# Side-chain recognition between a minibinder and a HEPN domain

The target is the SAV-6107-like HEPN domain-containing protein from Actinomycetes.

Target sequence: MVHSILSTGGTGVPPAPVSRSAVSLVSHARSVLAEAVDAPSAAERFRLAHLSALRTAAALLAERARPASGPRRLRSAWVLIDSTAPEFSDWAAYFASGAGKREAIEAGSVNVVTSRDADDQLRAAFDFLRIVEGSLGLLAEPIAS

Starting binder sequence: MDEDEEIVIEHVLKILRKYAKNPTMKQIERLVENALMENSLGLPVGITKERIRKVAKETLRRFQ

The predicted pose of the binder on its target:
Amino acid sequence: MVHSILSTGGTGVPPAPVSRSAVSLVSHARSVLAEAVDAPSAAERFRLAHLSALRTAAALLAERARPASGPRRLRSAWVLIDSTAPEFSDWAAYFASGAGKREAIEAGSVNVVTSRDADDQLRAAFDFLRIVEGSLGLLAEPIAS
Amino acid sequence: MDEDEEIVIEHVLKILRKYAKNPTMKQIERLVENALMENSLGLPVGITKERIRKVAKETLRRFQ
Repeated sequence: MVHSILSTGGTGVPPAPVSRSAVSLVSHARSVLAEAVDAPSAAERFRLAHLSALRTAAALLAERARPASGPRRLRSAWVLIDSTAPEFSDWAAYFASGAGKREAIEAGSVNVVTSRDADDQLRAAFDFLRIVEGSLGLLAEPIAS
Repeated sequence: MDEDEEIVIEHVLKILRKYAKNPTMKQIERLVENALMENSLGLPVGITKERIRKVAKETLRRFQ
């Protein structure tokens, strides 16, 4: 895990290290992925994989987005990525396409995803987490896995 | 209900109205928890079981 270094004044030095918020969100995303691996059904596996991706997106936005101004509303993480971290827009589009299925599963819908859908979502969520960790300068927990 | 909780209630109601027939409190609590976390960018600060249950109860009341 990358630790914070001393912040220095704005004299051309690199930006400050990643905040505790982003570190916490990445840690949570990783934990949710571990839970998804052991999930008993395709629906639960898909739900947890997508939720992990949402936590990963939140970590990215915690480091890249400015505090919101204007009227309060629930913000789509995927829409915010398009404007604040556009290098991740293809990832955002992929997970945006799955958001309705996750919400449907949470609301009790059955048979909304196949095992293939769930496994694809899990793989994508893992890859997204790794790429965001690299982009934020966070060291993944260990090299061994 | 504070402003963040009202936003979450309206969001969860939209989901329930779209997908649910007879939602359980457990399903509503899960939706509420996830929406509260999303509204706080995934940070669990101030997201307690008591707050989740309070918001979920009001959501169910408005859904019925």

All structures and binding effects described here are computed, and none has been measured.

## Binder positions 27, 3 and 7

Q27H leaves predicted affinity about the same. Q27, on the binder's second helix, only grazes target E106, A107 and G108, whereas histidine rests against A107 and G108. This small change in packing brings no evident benefit, and the starting design remains the baseline.

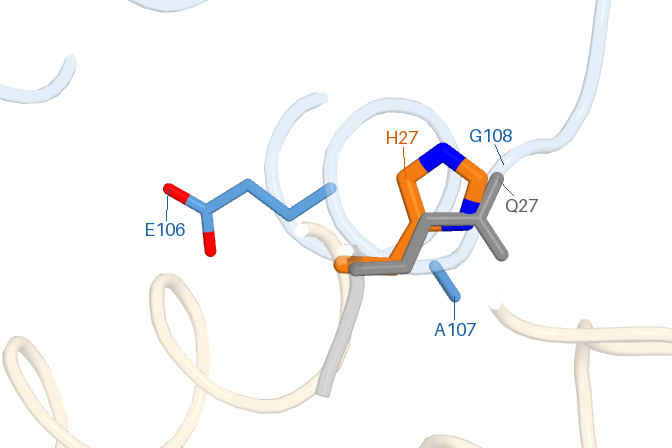
Q27H near target E106, A107 and G108, with the old side chain gray, the new one orange and the target's residues blue. These views use one predicted model apiece and draw its polar contacts as dashes; a bond that most other predictions lack is treated as absent in the text.

E3S also makes little difference to predicted binding, and it is not kept. E3, near the beginning of helix 1, lies against target R72, while the shorter serine makes no lasting contact. The contact appears dispensable, perhaps because binder D4 already forms a salt bridge with that arginine.

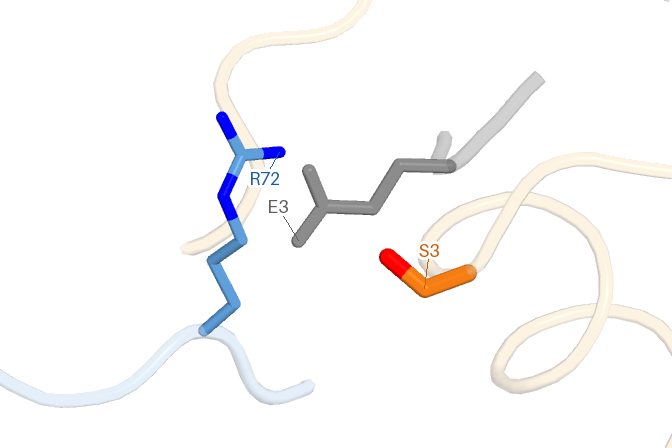
E3S beside target R72.

I7E is predicted to weaken binding. Binder I7 packs against the target loop at R72, R73 and L74. Glutamate gives this up for a salt bridge with target R75, and binder D4 loses its bridge to R72. Elsewhere, binder E38 gains a bridge to target R102 and binder N39 meets target R73. The new ion pairs apparently do not repay what is lost, and I7 stays.

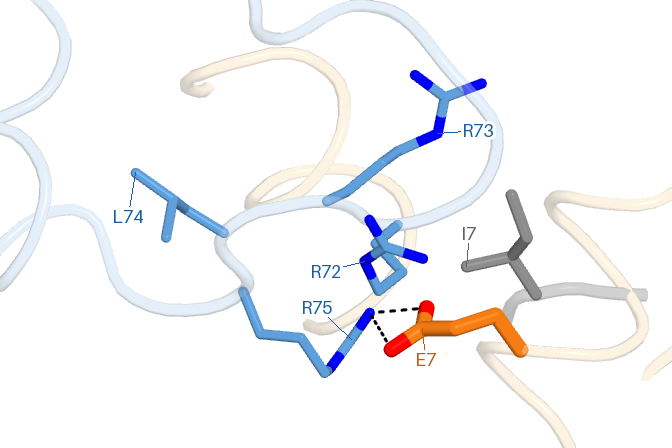
I7E at the target loop of R72, R73, L74 and R75.

## The contact faces of the two helices

With I15G+M37W, predicted affinity falls sharply. In the baseline, I15 on helix 1 lies against target E103, and M37 on helix 2 against target R55. The variant has no reliable bound arrangement, so its contacts cannot be read. Glycine removes a side chain and tends to destabilize helices, while tryptophan adds considerable bulk. Either could be responsible, and neither is kept.

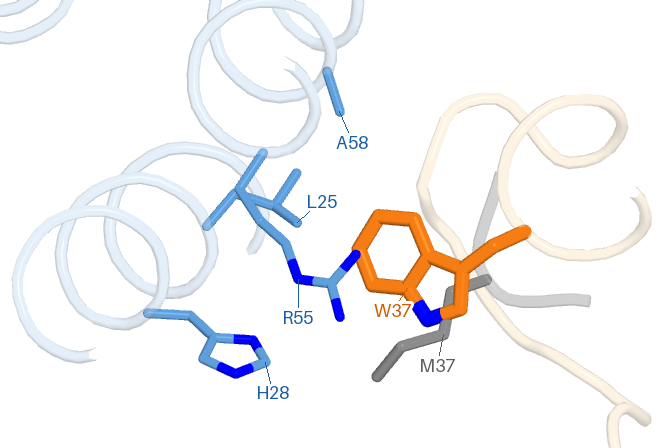
M37W among target L25, H28, R55 and A58.

H11I+L31N is predicted to diminish binding greatly and is discarded. Binder H11 normally touches target L74, and binder L31 covers target E106 and A107. The modelled placement of this variant is too uncertain to show what replaces those contacts. Putting a polar amide at a hydrophobic contact is a plausible cost, but the edit at 11 may matter as much.

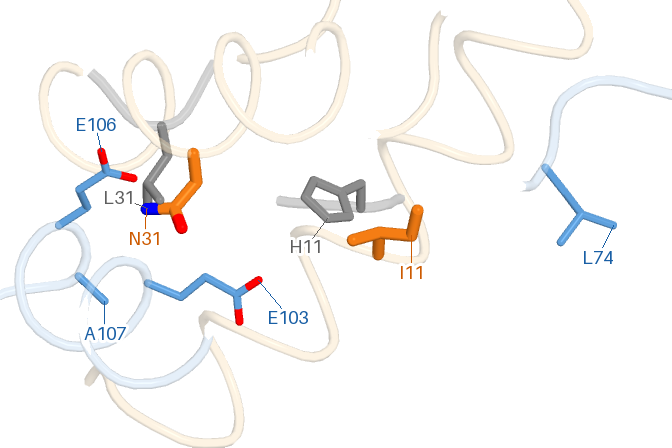
L31N and H11I with target L74, E103, E106 and A107.

Predicted affinity falls with I7T+Q27D, so the baseline stands. Threonine keeps I7's contacts with target R73 and L74 but no longer reaches R72. Aspartate, like the glutamine before it, only brushes target E106 and A107, now with a negative charge near the glutamate. Reduced packing would fit the result for I7E, though charge repulsion could also contribute.

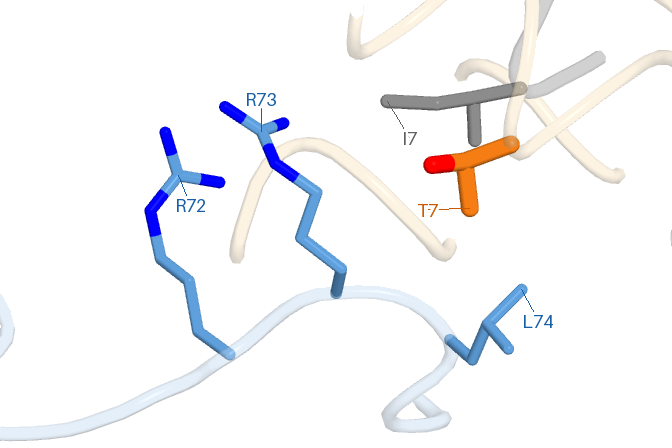
I7T against target R72, R73 and L74.

N34H+E38Y has no clear effect on predicted binding. Histidine preserves the hydrogen bond from binder N34 to target E106 and adds packing against E106 and L51. Tyrosine keeps binder E38's contact with target L54, and both packs against and hydrogen bonds to target R55. The pair is tolerated but not adopted: additional contacts need not mean a net gain.

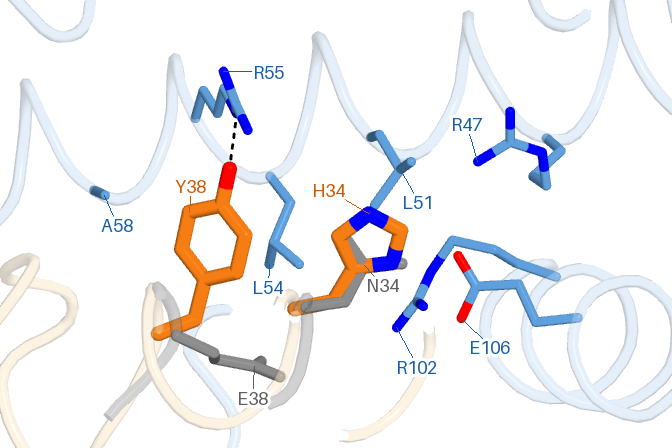
E38Y and N34H near target L51, L54, R55 and E106.

## The far ends of the helices and the target's 100–108 stretch

Y19F+L43P is predicted to weaken binding and is set aside. Phenylalanine retains binder Y19's packing against target E103 and A104, but lacks the hydroxyl that bonds to the backbone of target G100. In the binder loop after helix 2, proline loses L43's contacts with target S21 and L25. Each edit removes an interaction, and their costs cannot be separated.

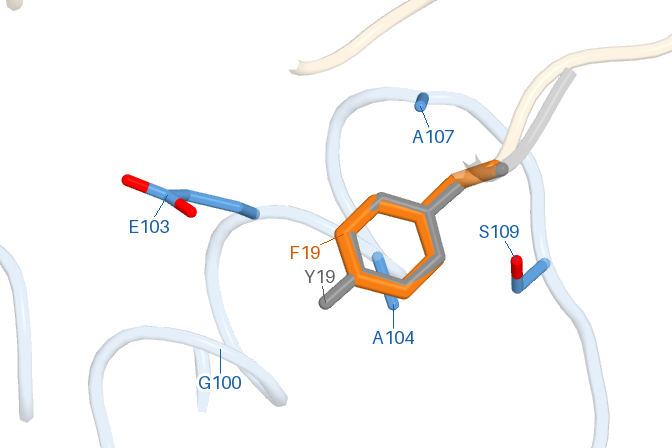
Y19F beside target G100, E103 and A104.

Y19P+L41H brings a steep fall in predicted affinity, and both edits are dropped. Binder L41 only skims target L25 and A58 in the baseline, whereas Y19 supplies both packing and a hydrogen bond. No dependable complex emerges for the variant. Proline removes the aromatic ring and may distort helix 1, although a cost from the more polar histidine cannot be excluded.

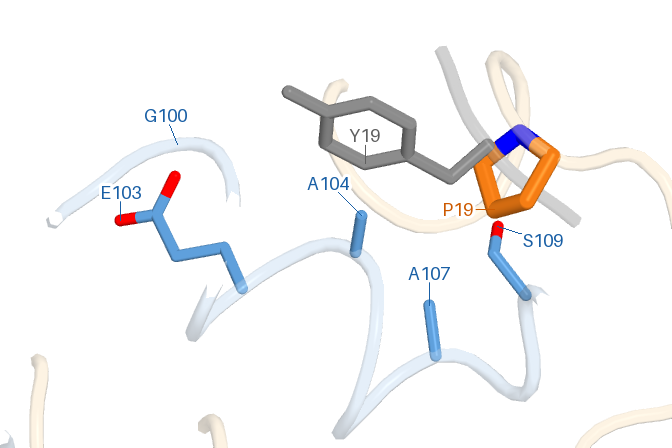
Y19P near target G100, E103 and A104.

I15F alone is predicted to diminish binding severely. The binder's isoleucine fits against target E103, but with phenylalanine the binder finds no convincing position on the target. Both side chains are hydrophobic, which suggests that size and shape matter here. I15 is retained.

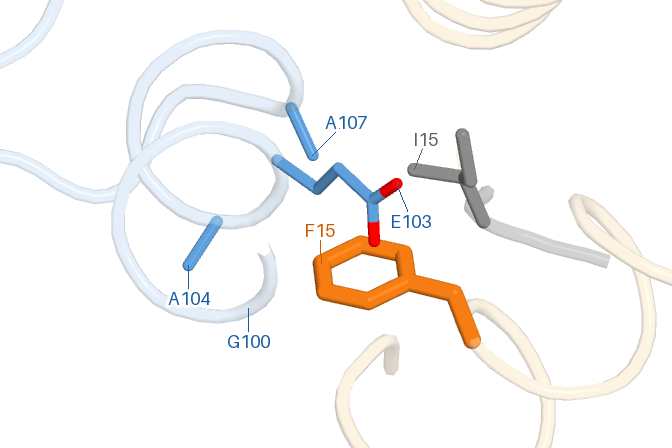
I15F beside target E103, A104 and A107.

Q27N is predicted to boost binding. Where the binder's glutamine made only glancing contact, asparagine hydrogen bonds to the backbone of target E106 and packs against E106 and A107. One methylene shorter, it seems to hold its amide at the right distance. Neither histidine nor aspartate made this bond, and a charged aspartate has no side-chain hydrogen to donate. Q27N enters the baseline.

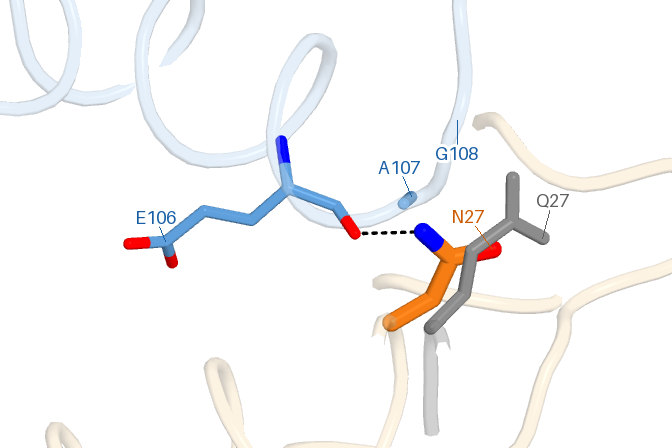
Q27N next to target E106, A107 and G108.

## Helix 2 and the surface around target L54

N34E+G42N is predicted to weaken binding markedly and is not carried forward. In the baseline, binder N34 hydrogen bonds to target E106, and binder G42 sits at the fringe of target L25 and A58. The variant's binding mode is unresolved. A long acidic side chain might repel E106, but the asparagine at 42 is an untested alternative explanation.

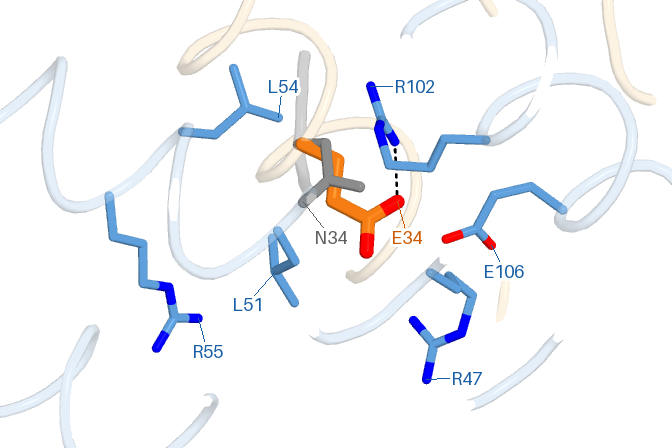
N34E among target R47, L51, R102 and E106.

With N34D+M37F, predicted affinity rises substantially, and both edits join the baseline. Binder M37 touched only target R55, whereas phenylalanine spreads across L54, R55 and A58. Aspartate at 34 loses the hydrogen bond to target E106, packs against target L51 and brings a like charge close to E106. A ring covering a largely nonpolar patch is an attractive explanation, but neither edit is tested alone.

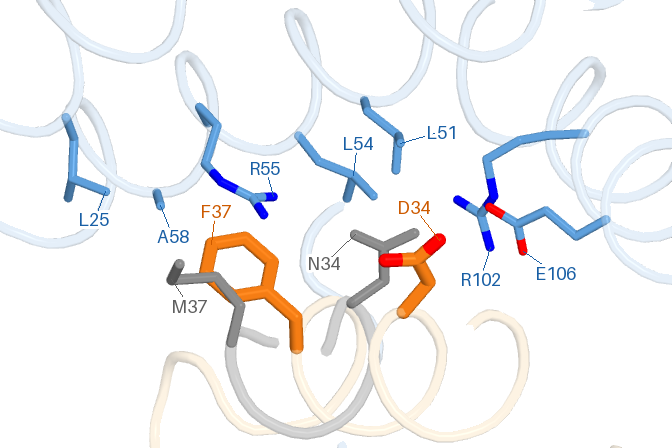
N34D and M37F with target L51, L54, R55, A58 and E106.

E38D+L41F lowers predicted affinity by a wide margin. In the new baseline, binder E38 touches target L54 and forms a salt bridge with R102, while binder L41 nestles against target A58, L61 and A77. The shorter aspartate keeps L54 but loses the bridge, and phenylalanine meets target L80 instead of leucine's partners. Binder L31 also loses target E103, and binder F37 loses L54. The disturbance seems to spread along the helix, and the pair is rejected.

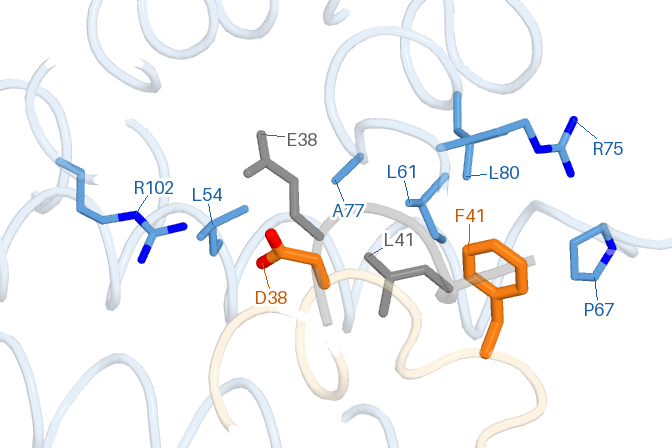
E38D and L41F near target L54, L61, A77, L80 and R102.

L31G+E38Q is predicted to diminish binding strongly, leaving the baseline unchanged. Glycine removes the binder side chain that covers target E103, E106 and A107, and glutamine removes the charge that pairs with target R102. No trustworthy complex is available to distinguish these effects. Both variants that replace L31 fare badly, which hints at its importance, though each carries a second edit.

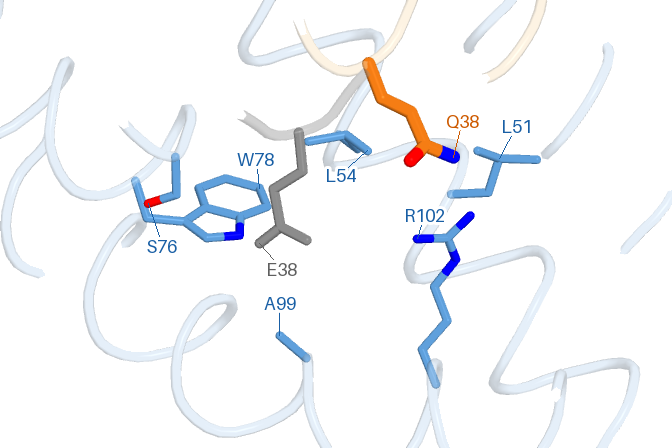
E38Q near target L54, S76 and R102.

## The target's 66–77 segment and the flanking helix contacts

G42I+L43Y is predicted to strengthen binding. Binder G42 has no stable target contact in the baseline, but isoleucine reaches target A68, R75 and L80. Binder L43, by now only brushing target R72, becomes a tyrosine that packs against it. The long arm of an arginine offers a useful surface for aliphatic and aromatic groups, so both edits plausibly extend the interface. They are carried forward together.

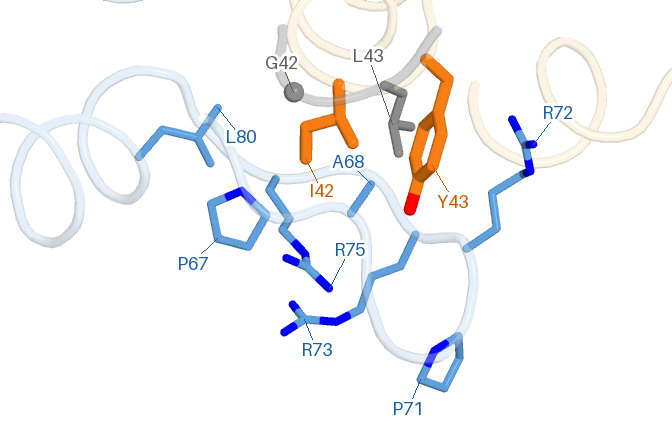
L43Y and G42I against target A68, R72, R75 and L80.

Predicted affinity falls steeply with I15Y. Tyrosine keeps the isoleucine's packing against target E103 and adds a hydrogen bond to it, as does binder H11. Binder Y19, however, loses its packing against E103. Together with I15F, this suggests that a ring at 15 fits poorly, whatever hydrogen bonds it brings. The baseline keeps I15.

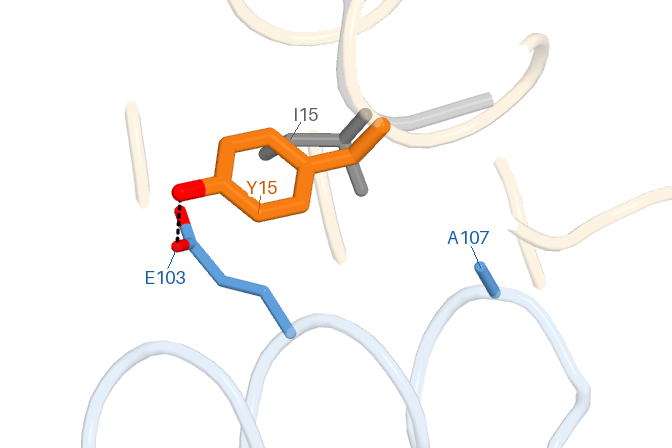
I15Y beside target E103 and A107.

L16R+D34E is predicted to weaken binding greatly and is discarded. Binder L16 makes only marginal contact with target A107. Binder D34 packs against target L51 and, in this baseline, forms a salt bridge with R102 despite nearby E106. The variant cannot be placed on the target with confidence. Glutamate at 34 again accompanies a large loss, so its extra length may misplace the charge, but arginine at 16 could also disturb the binder's fold.

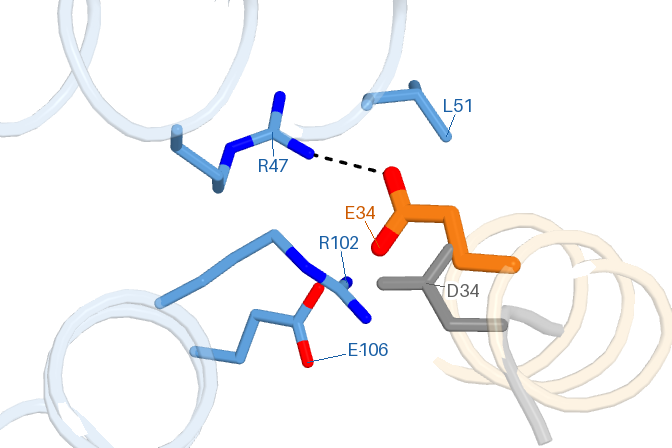
D34E among target R47, L51, R102 and E106.

L16M+E38I is predicted to diminish binding, and neither edit is kept. Methionine loses binder L16's faint contact with target A107. Binder E38 now packs against target L54 and S76 and hydrogen bonds to the backbone of A77, whereas isoleucine touches L54 and L74 and cannot make that bond. Binder Y19 also loses a backbone hydrogen bond to target S109, and binder L31 loses target E103. The missing polar contacts may explain the decline, though the edits are not separated.

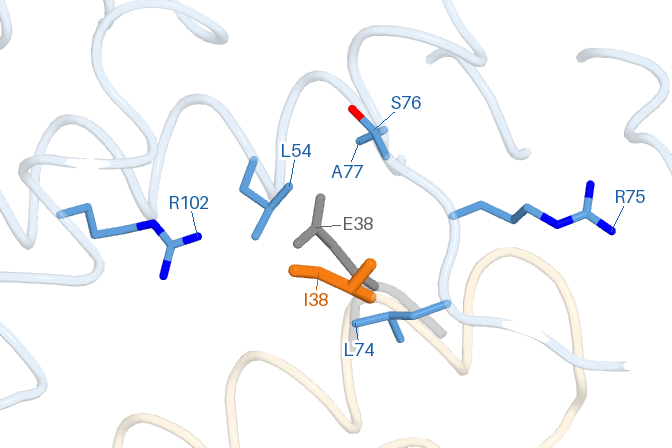
E38I near target L54, L74, S76 and A77.

## The assembled interface

The best design carries Q27N+N34D+M37F+G42I+L43Y. It is predicted to bind far more strongly than the starting design, and its interface is modelled with confidence.

Final binder sequence: MDEDEEIVIEHVLKILRKYAKNPTMKNIERLVEDALFENSLIYPVGITKERIRKVAKETLRRFQ

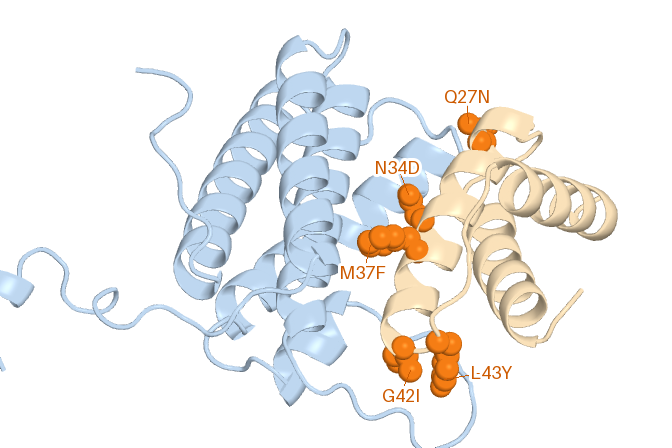
The whole final complex, with the target pale blue, the binder pale orange and the side chains that differ from the start as orange spheres.

On helix 1, the predictions favor isoleucine at 7 against the target's R72–L74 loop and at 15 against target E103. Binder D4 pairs with target R72, H11 touches target L74, and Y19 covers target E103 and A104. Position 3 tolerates serine.

On helix 2, they favor a short amide at 27 for the backbone of target E106, and leucine at 31 over target E103, E106 and A107. Binder R30 pairs with target E44. Aspartate at 34, near target R102, and phenylalanine at 37, over target L25, L54, R55 and A58, are favored as a pair. Position 38 suits a long side chain that can hydrogen bond, with glutamate retained and tyrosine tolerated alongside H34. Leucine at 41, isoleucine at 42 and tyrosine at 43 carry the packing toward target L80, A68 and R72.

The predictions argue most directly against aromatic rings at 15 and glutamate at 7. On the weaker evidence of paired edits, they also disfavor glutamate at 34, glycine or proline at helix contacts, and replacing L31 or L41. Across this surface, a side chain's fit appears to matter more than the number of polar contacts it adds.